A nanobody against a HigA family antidote protein

The surface that this nanobody covers on its target, a bacterial addiction module antidote protein of the HigA family, is made of an N-terminal loop and neighbouring helices. It mixes nonpolar side chains with charged ones.

The target sequence is: MRDRMPPVHPGEILKEEFLKPLGISQTRLSLDTGMPQSRIQEIIAGKRGISADTAVRLATYFGNSAEFWLNCQTTHELEMMDFSGKRSAIITRVLPHALPTVSA

The starting nanobody is: QVQLQESGGGLVQPGGSLRLSCAASGFTSRLNFENWVRQAPEKGLEWVSAIRGREGTTYYKDSVKGRFTVSRDNAKNTLYLQMNSLKPEDAAQYYCAKYALTENGLRDYRGQGTQVTVSS

All structures and outcomes described here are computational predictions, judged at the binding interface, and none is measured. Each round alters the current lead, the best design so far. Residues of HigA are marked as the target's, and all others belong to the nanobody.

Round 1 makes Asn35Ser/Gly105Asp in the starting design. Asn35 in CDR1 grazes target Met5, and Gly105 in CDR3 grazes target Phe68 and Cys72. The variant, set against the current lead, is predicted to be a far weaker binder. It has no reliable modelled pose, so neither change can be singled out, and both are dropped.

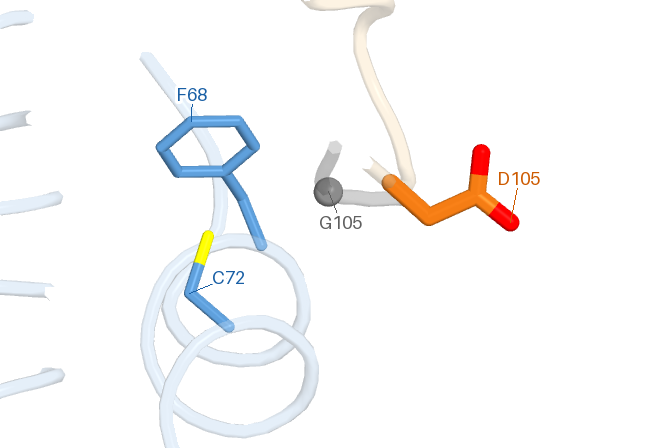
Gly105Asp beside target Phe68 and Cys72, with the old side chain in gray, the new one in orange and target residues in blue. Throughout, dashed lines are the polar contacts of just the one model drawn; the text counts only contacts that most of the models share.

Round 2 tries Arg52Val in CDR2. The arginine forms a salt bridge with target Glu12 and a hydrogen bond to the backbone of target Pro6. Given this change, predicted binding drops steeply, and the lead stands. The nanobody can no longer be placed with confidence, probably because a short nonpolar side chain supplies neither interaction.

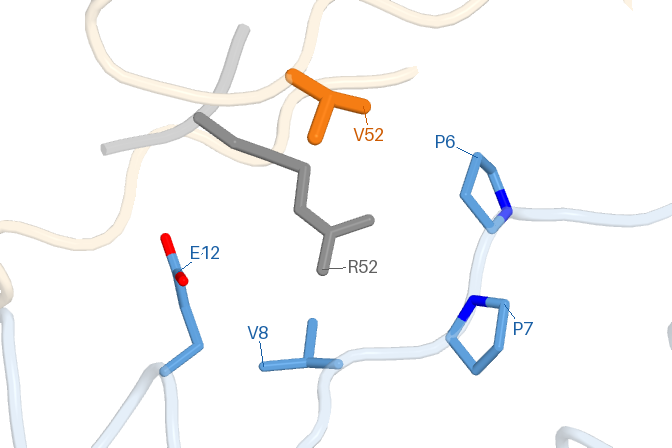
Arg52Val with target Pro6, Pro7, Val8 and Glu12.

Round 3 makes Glu55Gly in CDR2, removing a carboxylate that pairs with target Lys20 but also lies near target Glu16. The mutant is expected to bind much as the current lead does, and is not kept. Glycine makes no lasting contact, so a lost attraction and a relieved repulsion may cancel.

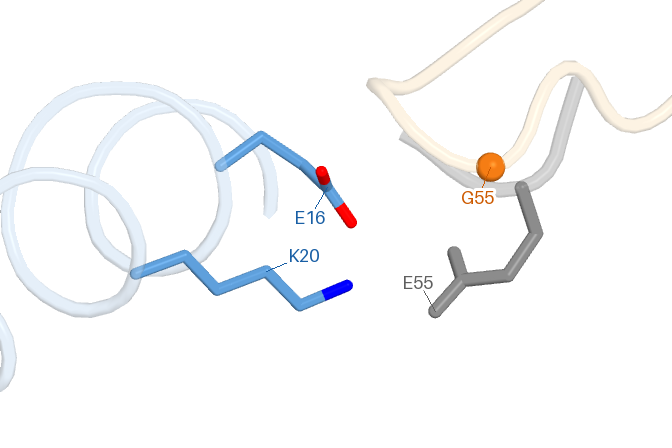
Glu55Gly with target Glu16 and Lys20.

Round 4 combines Phe33Ala/Thr102Ile. Phe33 in CDR1 rests against target Val8, Glu12 and Glu16, while Thr102 in CDR3 brushes target Phe68. Should the nanobody carry both, its predicted affinity holds about steady, and the lead is unchanged. Ala33 just reaches target Val8, and Ile102 remains peripheral. The aromatic ring apparently contributes less than its contacts suggest.

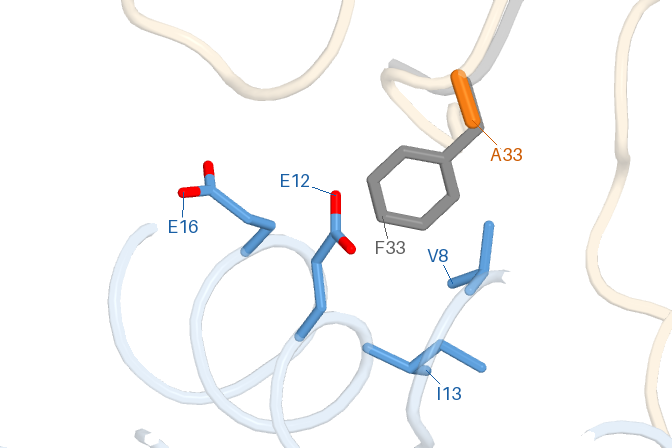
Phe33Ala with target Val8, Glu12, Ile13 and Glu16.

Round 5 tests Arg52Leu/Arg54Tyr. Arg52 holds target Pro6 and Glu12, while Arg54, also in CDR2, lies against target Lys20 and makes a backbone hydrogen bond to target Glu16. The modelled complex binds far less tightly than the current lead, which stays. No dependable pose emerges. Losing Arg52 could suffice, as in round 2, so the effect of Tyr54 is unknown.

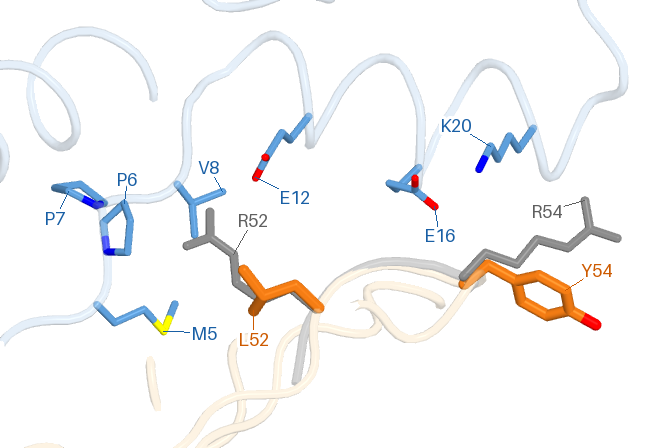
Arg52Leu/Arg54Tyr with target residues including Pro6, Glu12, Glu16 and Lys20.

Round 6 makes Tyr99Lys in CDR3, where the tyrosine leans on target Val8. The variant is a stronger predicted binder and becomes the current lead. Lys99 keeps that contact and adds a salt bridge to target Glu79. The new charge pair probably explains the gain, even though Asp108 now sits near the same glutamate, like charge against like.

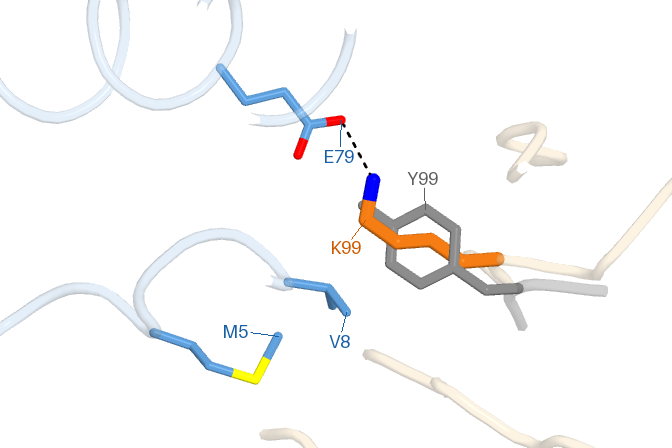
Tyr99Lys with target Met5, Val8 and Glu79.

Round 7 introduces Tyr59Gln/Gly105Glu. Tyr59 in CDR2 lightly touches target Met5, as Gly105 does target Phe68 and Cys72. With these changes, computed binding drops, and both are discarded. Gln59 grazes target Pro6, and Glu105 finds no stable partner. The pose shifts, so that despite some new contacts, Asn104 loses its backbone hydrogen bond to target Asn71 and Leu106 leaves target Val8. A side chain at 105 may displace CDR3, although Gln59 could share the blame.

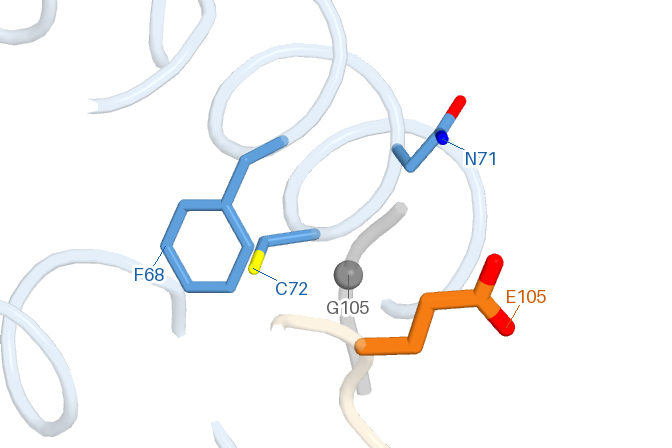
Gly105Glu with target Phe68, Asn71 and Cys72.

Round 8 makes Lys99Arg/Glu103Arg. Lys99 engages target Val8 and Glu79, while Glu103 in CDR3 skims target Ser65 and Phe68. The mutant is expected to bind about as well as the current lead, which is retained. Arg99 gives up the packing but keeps the salt bridge, and Arg103 stays at the margin. Either positive side chain seems to serve at 99.

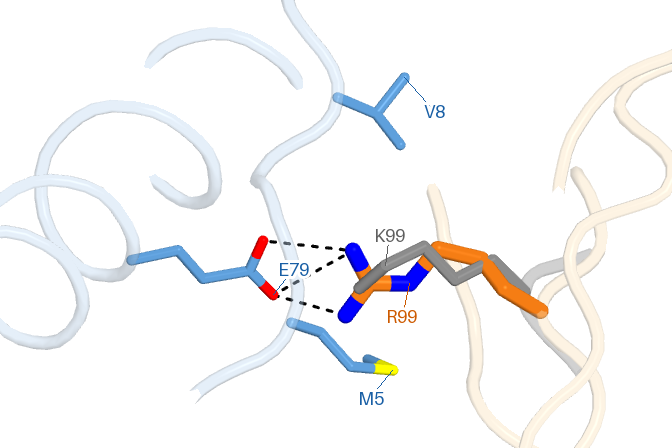
Lys99Arg with target Met5, Val8 and Glu79.

Round 9 tries Glu103Asp, shortening the side chain that skims target Ser65 and Phe68. Predicted affinity holds steady, and the change is not adopted. Aspartate makes the same faint contacts, suggesting that length matters little here.

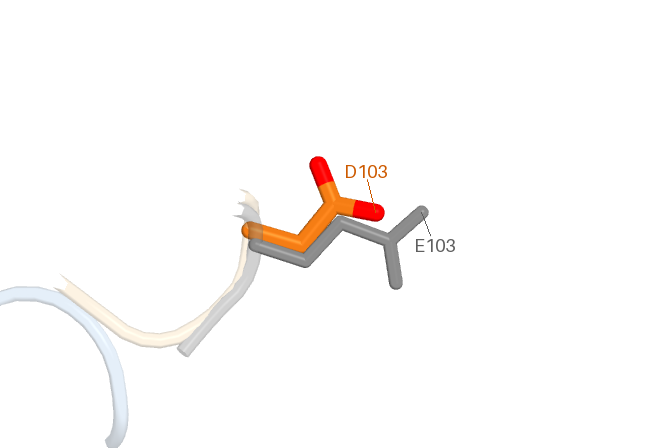
Glu103Asp, with no target residue close enough to be drawn.

Round 10 tests Arg52Phe. In the current lead, the arginine lies against target Met5 as well as bonding to target Pro6 and Glu12. The modelled complex binds less tightly, so arginine stays. Phe52 rests on target Glu12, but a ring offers neither a positive charge nor a hydrogen bond donor, and bulk alone appears to be a poor substitute.

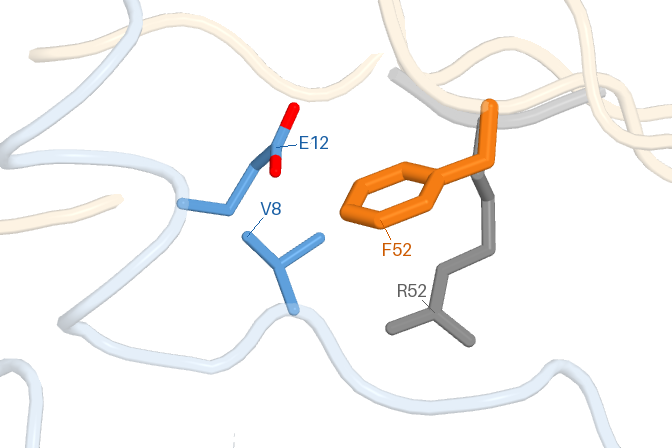
Arg52Phe with target Val8 and Glu12, the old nanobody laid onto the new pose.

Round 11 makes Thr102Ser, at a residue that only brushes target Phe68. The variant is predicted to be an equivalent binder, and the lead stands. Serine touches the same ring just as lightly, so the threonine's methyl group seems dispensable.

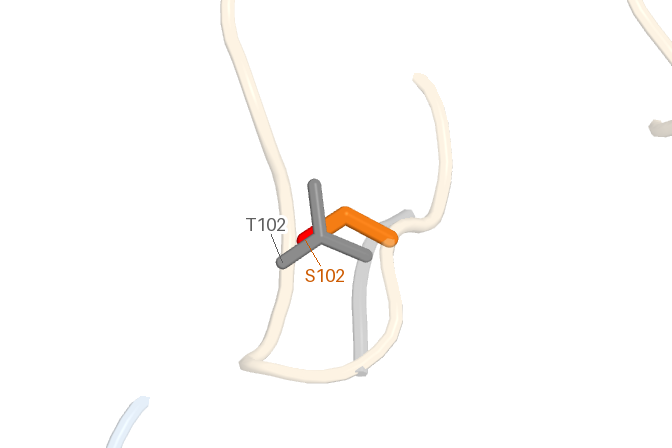
Thr102Ser, with no target residue near enough to be shown.

Round 12 pairs Arg30Asn/Thr57Lys. In this lead, Arg30 in CDR1 grazes target Glu17 and Pro21, and Thr57 in CDR2 has no consistent contact. Predicted binding stays level, and neither change is kept. Asn30 grazes the same residues and Lys57 finds no partner, which suggests that neither side chain bears much load.

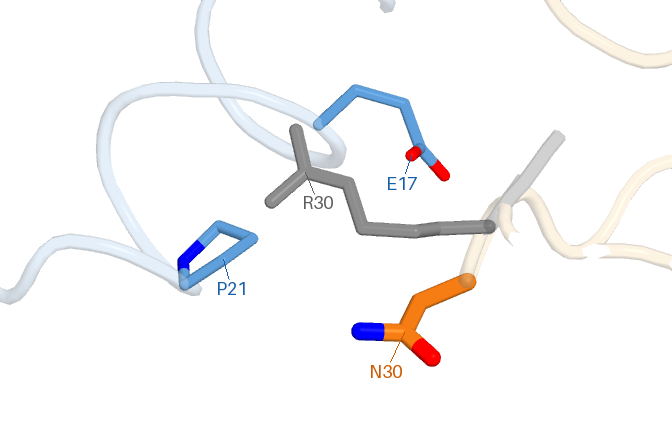
Arg30Asn with target Glu17 and Pro21.

Round 13 makes Glu55Asp/Glu103Ile. Glu55 pairs with target Lys20, and Glu103 skims target Ser65 and Phe68. The mutant is expected to bind much as the current lead does, and is set aside. Asp55 loses the salt bridge, and Ile103 remains marginal. Elsewhere, CDR1 gains contacts with target Glu17 and Pro21, while Trp47 leaves target Met5 and Arg52 loses its hydrogen bond to target Pro6. These shifts may balance.

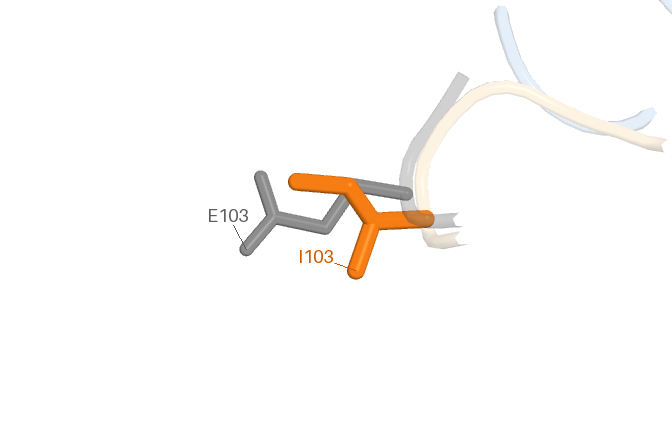
Glu103Ile, with no target residue within drawing distance.

Round 14 tries Gly105Tyr alone, where the glycine sits lightly against target Phe68 and Cys72. Should the nanobody carry it, its predicted affinity falls, so glycine is retained. Tyr105 does pack against target Asn71. Yet every variant with a side chain here fares worse, which suggests that the loop needs glycine's small size or backbone freedom.

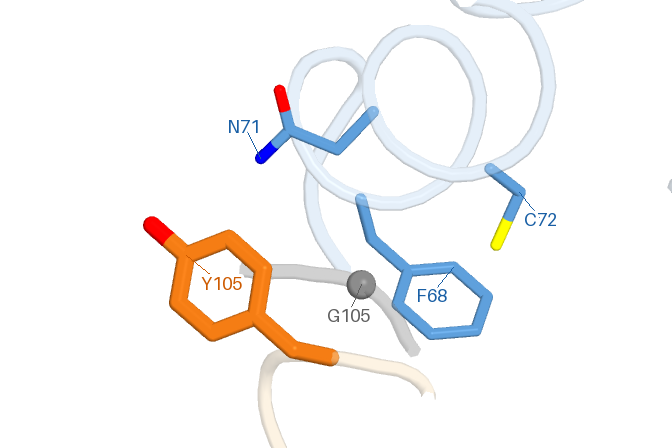
Gly105Tyr with target Phe68, Asn71 and Cys72.

Round 15 combines Phe33Val/Leu101Lys. Phe33 lies on target Val8 and Glu12, and Leu101 in CDR3 on target Glu17 and Phe68. The modelled complex binds more tightly, and this variant becomes the current lead. Val33 meets target Met5, which Trp47 releases. Lys101 keeps the leucine's partners and adds target Phe18, while Ser29 and the Arg30 backbone gain hydrogen bonds to target Glu17. Lysine may suit the acidic surroundings, but it forms no salt bridge, and the credit cannot be assigned to either change.

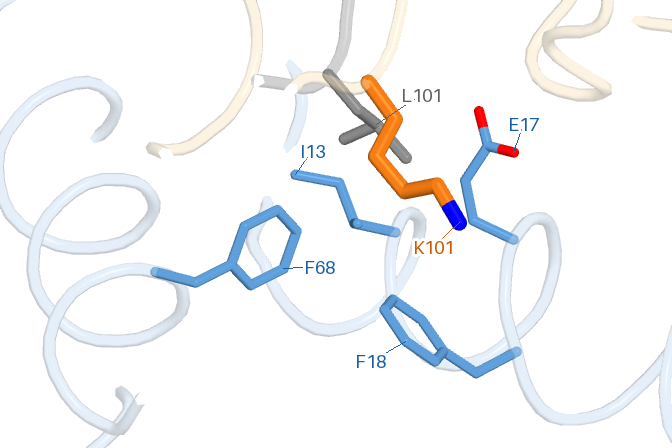
Leu101Lys with target Ile13, Glu17, Phe18 and Phe68.

Round 16 makes Arg52Gly, removing the side chain that engages target Met5, Pro6 and Glu12. Predicted binding drops, and the lead stands. Gly52 retains only a trace of contact with target Met5. The missing salt bridge to target Glu12, which none of the replacements tried here can form, is again the likely cause.

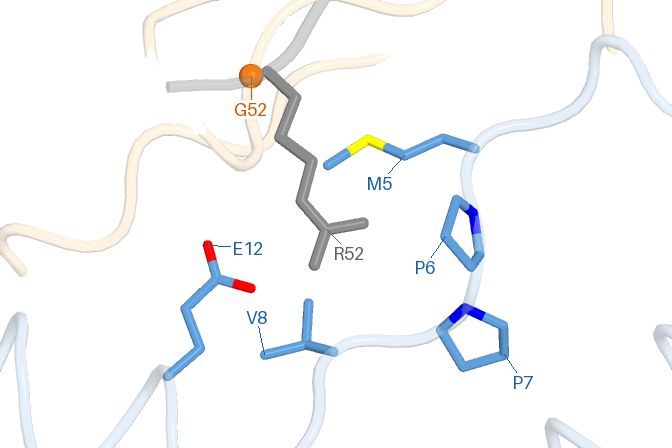
Arg52Gly with target Met5, Pro6, Pro7, Val8 and Glu12.

Round 17 introduces Thr102Asp/Asp108Leu in CDR3. Thr102 brushes target Phe68, and Asp108 lies near the similarly charged target Glu79. The mutant is expected to bind more avidly and takes over as the current lead. Asp102 stays peripheral, while Leu108 packs against target Met5. Asn35 and Trp47 also settle on that methionine in place of Val33, Ala50 and Arg52. Trading a repulsion for a nonpolar contact is a plausible reason, though neither change is tested alone.

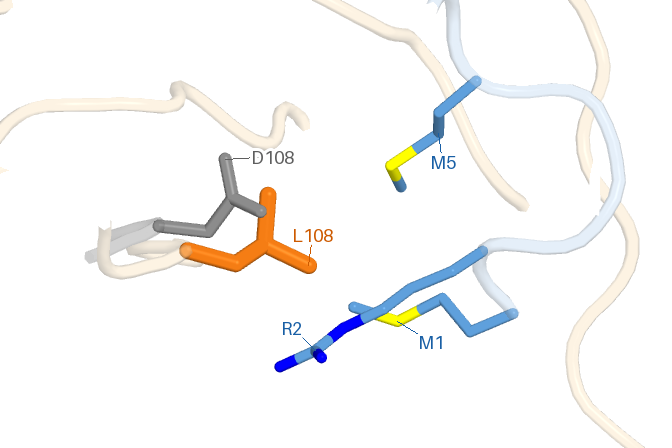
Asp108Leu with target Met1, Arg2 and Met5.

Round 18 tests Lys99Ile. The lysine now lies along target Met5, donates a hydrogen bond to the backbone of target Pro6 and pairs with target Glu79. With isoleucine, predicted affinity falls, so lysine stays. Ile99 makes no persistent contact. Together with the tyrosine and arginine variants, this points to a need for reach and positive charge.

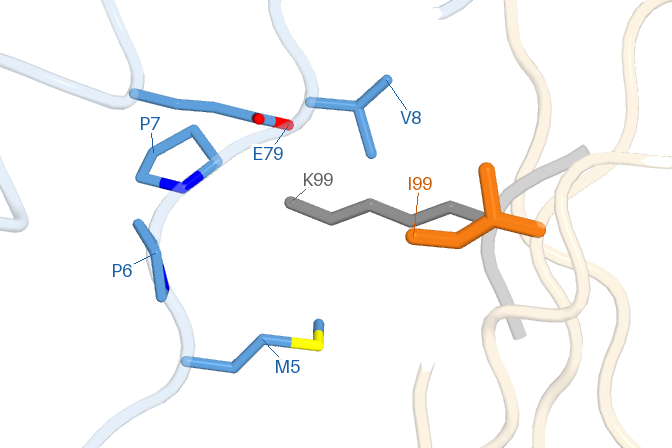
Lys99Ile with target Met5, Pro6, Pro7, Val8 and Glu79.

Round 19 makes Lys101Val, where the lysine rests against target Glu17, Phe18 and Phe68. The modelled complex binds more tightly than the current lead, and the change is kept. Val101 exchanges target Phe18 for target Ile13 and retains the other contacts. A compact nonpolar side chain probably fits this largely hydrophobic patch without the cost of partly burying an unpaired charge.

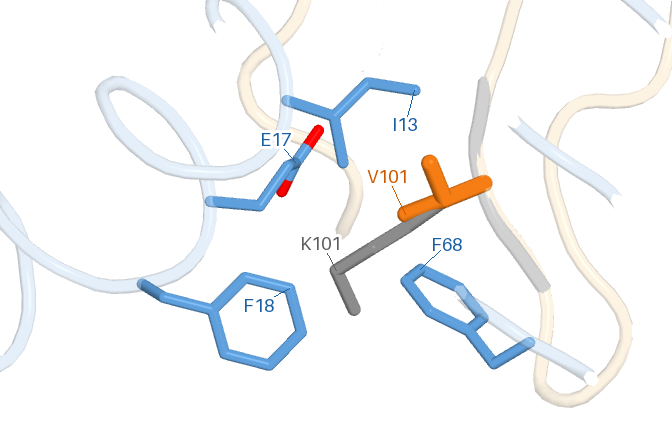
Lys101Val with target Ile13, Glu17, Phe18 and Phe68.

The best design overall carries Phe33Val/Tyr99Lys/Leu101Val/Thr102Asp/Asp108Leu. It is predicted to bind far better than the starting nanobody, and its interface is modelled with confidence.

Its sequence is: QVQLQESGGGLVQPGGSLRLSCAASGFTSRLNVENWVRQAPEKGLEWVSAIRGREGTTYYKDSVKGRFTVSRDNAKNTLYLQMNSLKPEDAAQYYCAKKAVDENGLRLYRGQGTQVTVSS

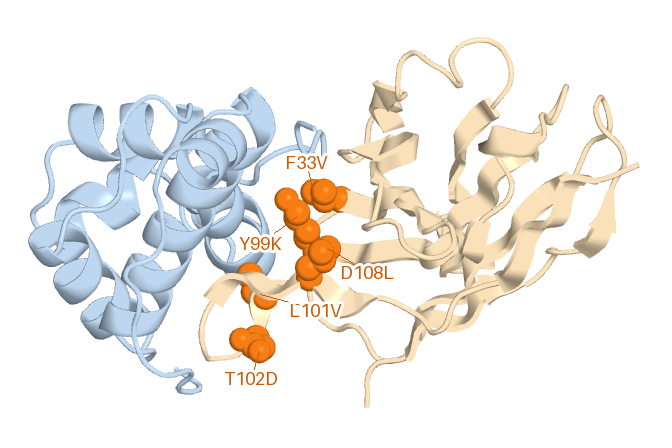
The whole final complex, with the target in pale blue, the nanobody in pale orange and side chains that differ from the start as orange spheres.

Against this target, the predictions favor two long, positive side chains that reach its glutamates. Arg52 pairs with target Glu12, and Lys99, for which arginine appears able to stand in, pairs with target Glu79. In the best design both also hydrogen bond to the backbone of the target's N-terminal loop, at Pro7 and Pro6 respectively.

Around these anchors, the favored design packs Val101 against target Ile13 and Phe68, Leu31 and Leu106 against target Val8 and Ile13, and Trp47 and Leu108 against target Met5. Hydrogen bonds run from CDR1 to target Glu17 and from the Asn104 backbone to target Asn71, although several of these supporting positions are never varied. Positions 30, 55, 57, 102 and 103 tolerate the substitutions tried, and 33 seems not to need a ring. The predictions disfavor uncharged residues at 52 or 99, a side chain in place of Gly105 and, less certainly, an acidic residue at 108 beside target Glu79.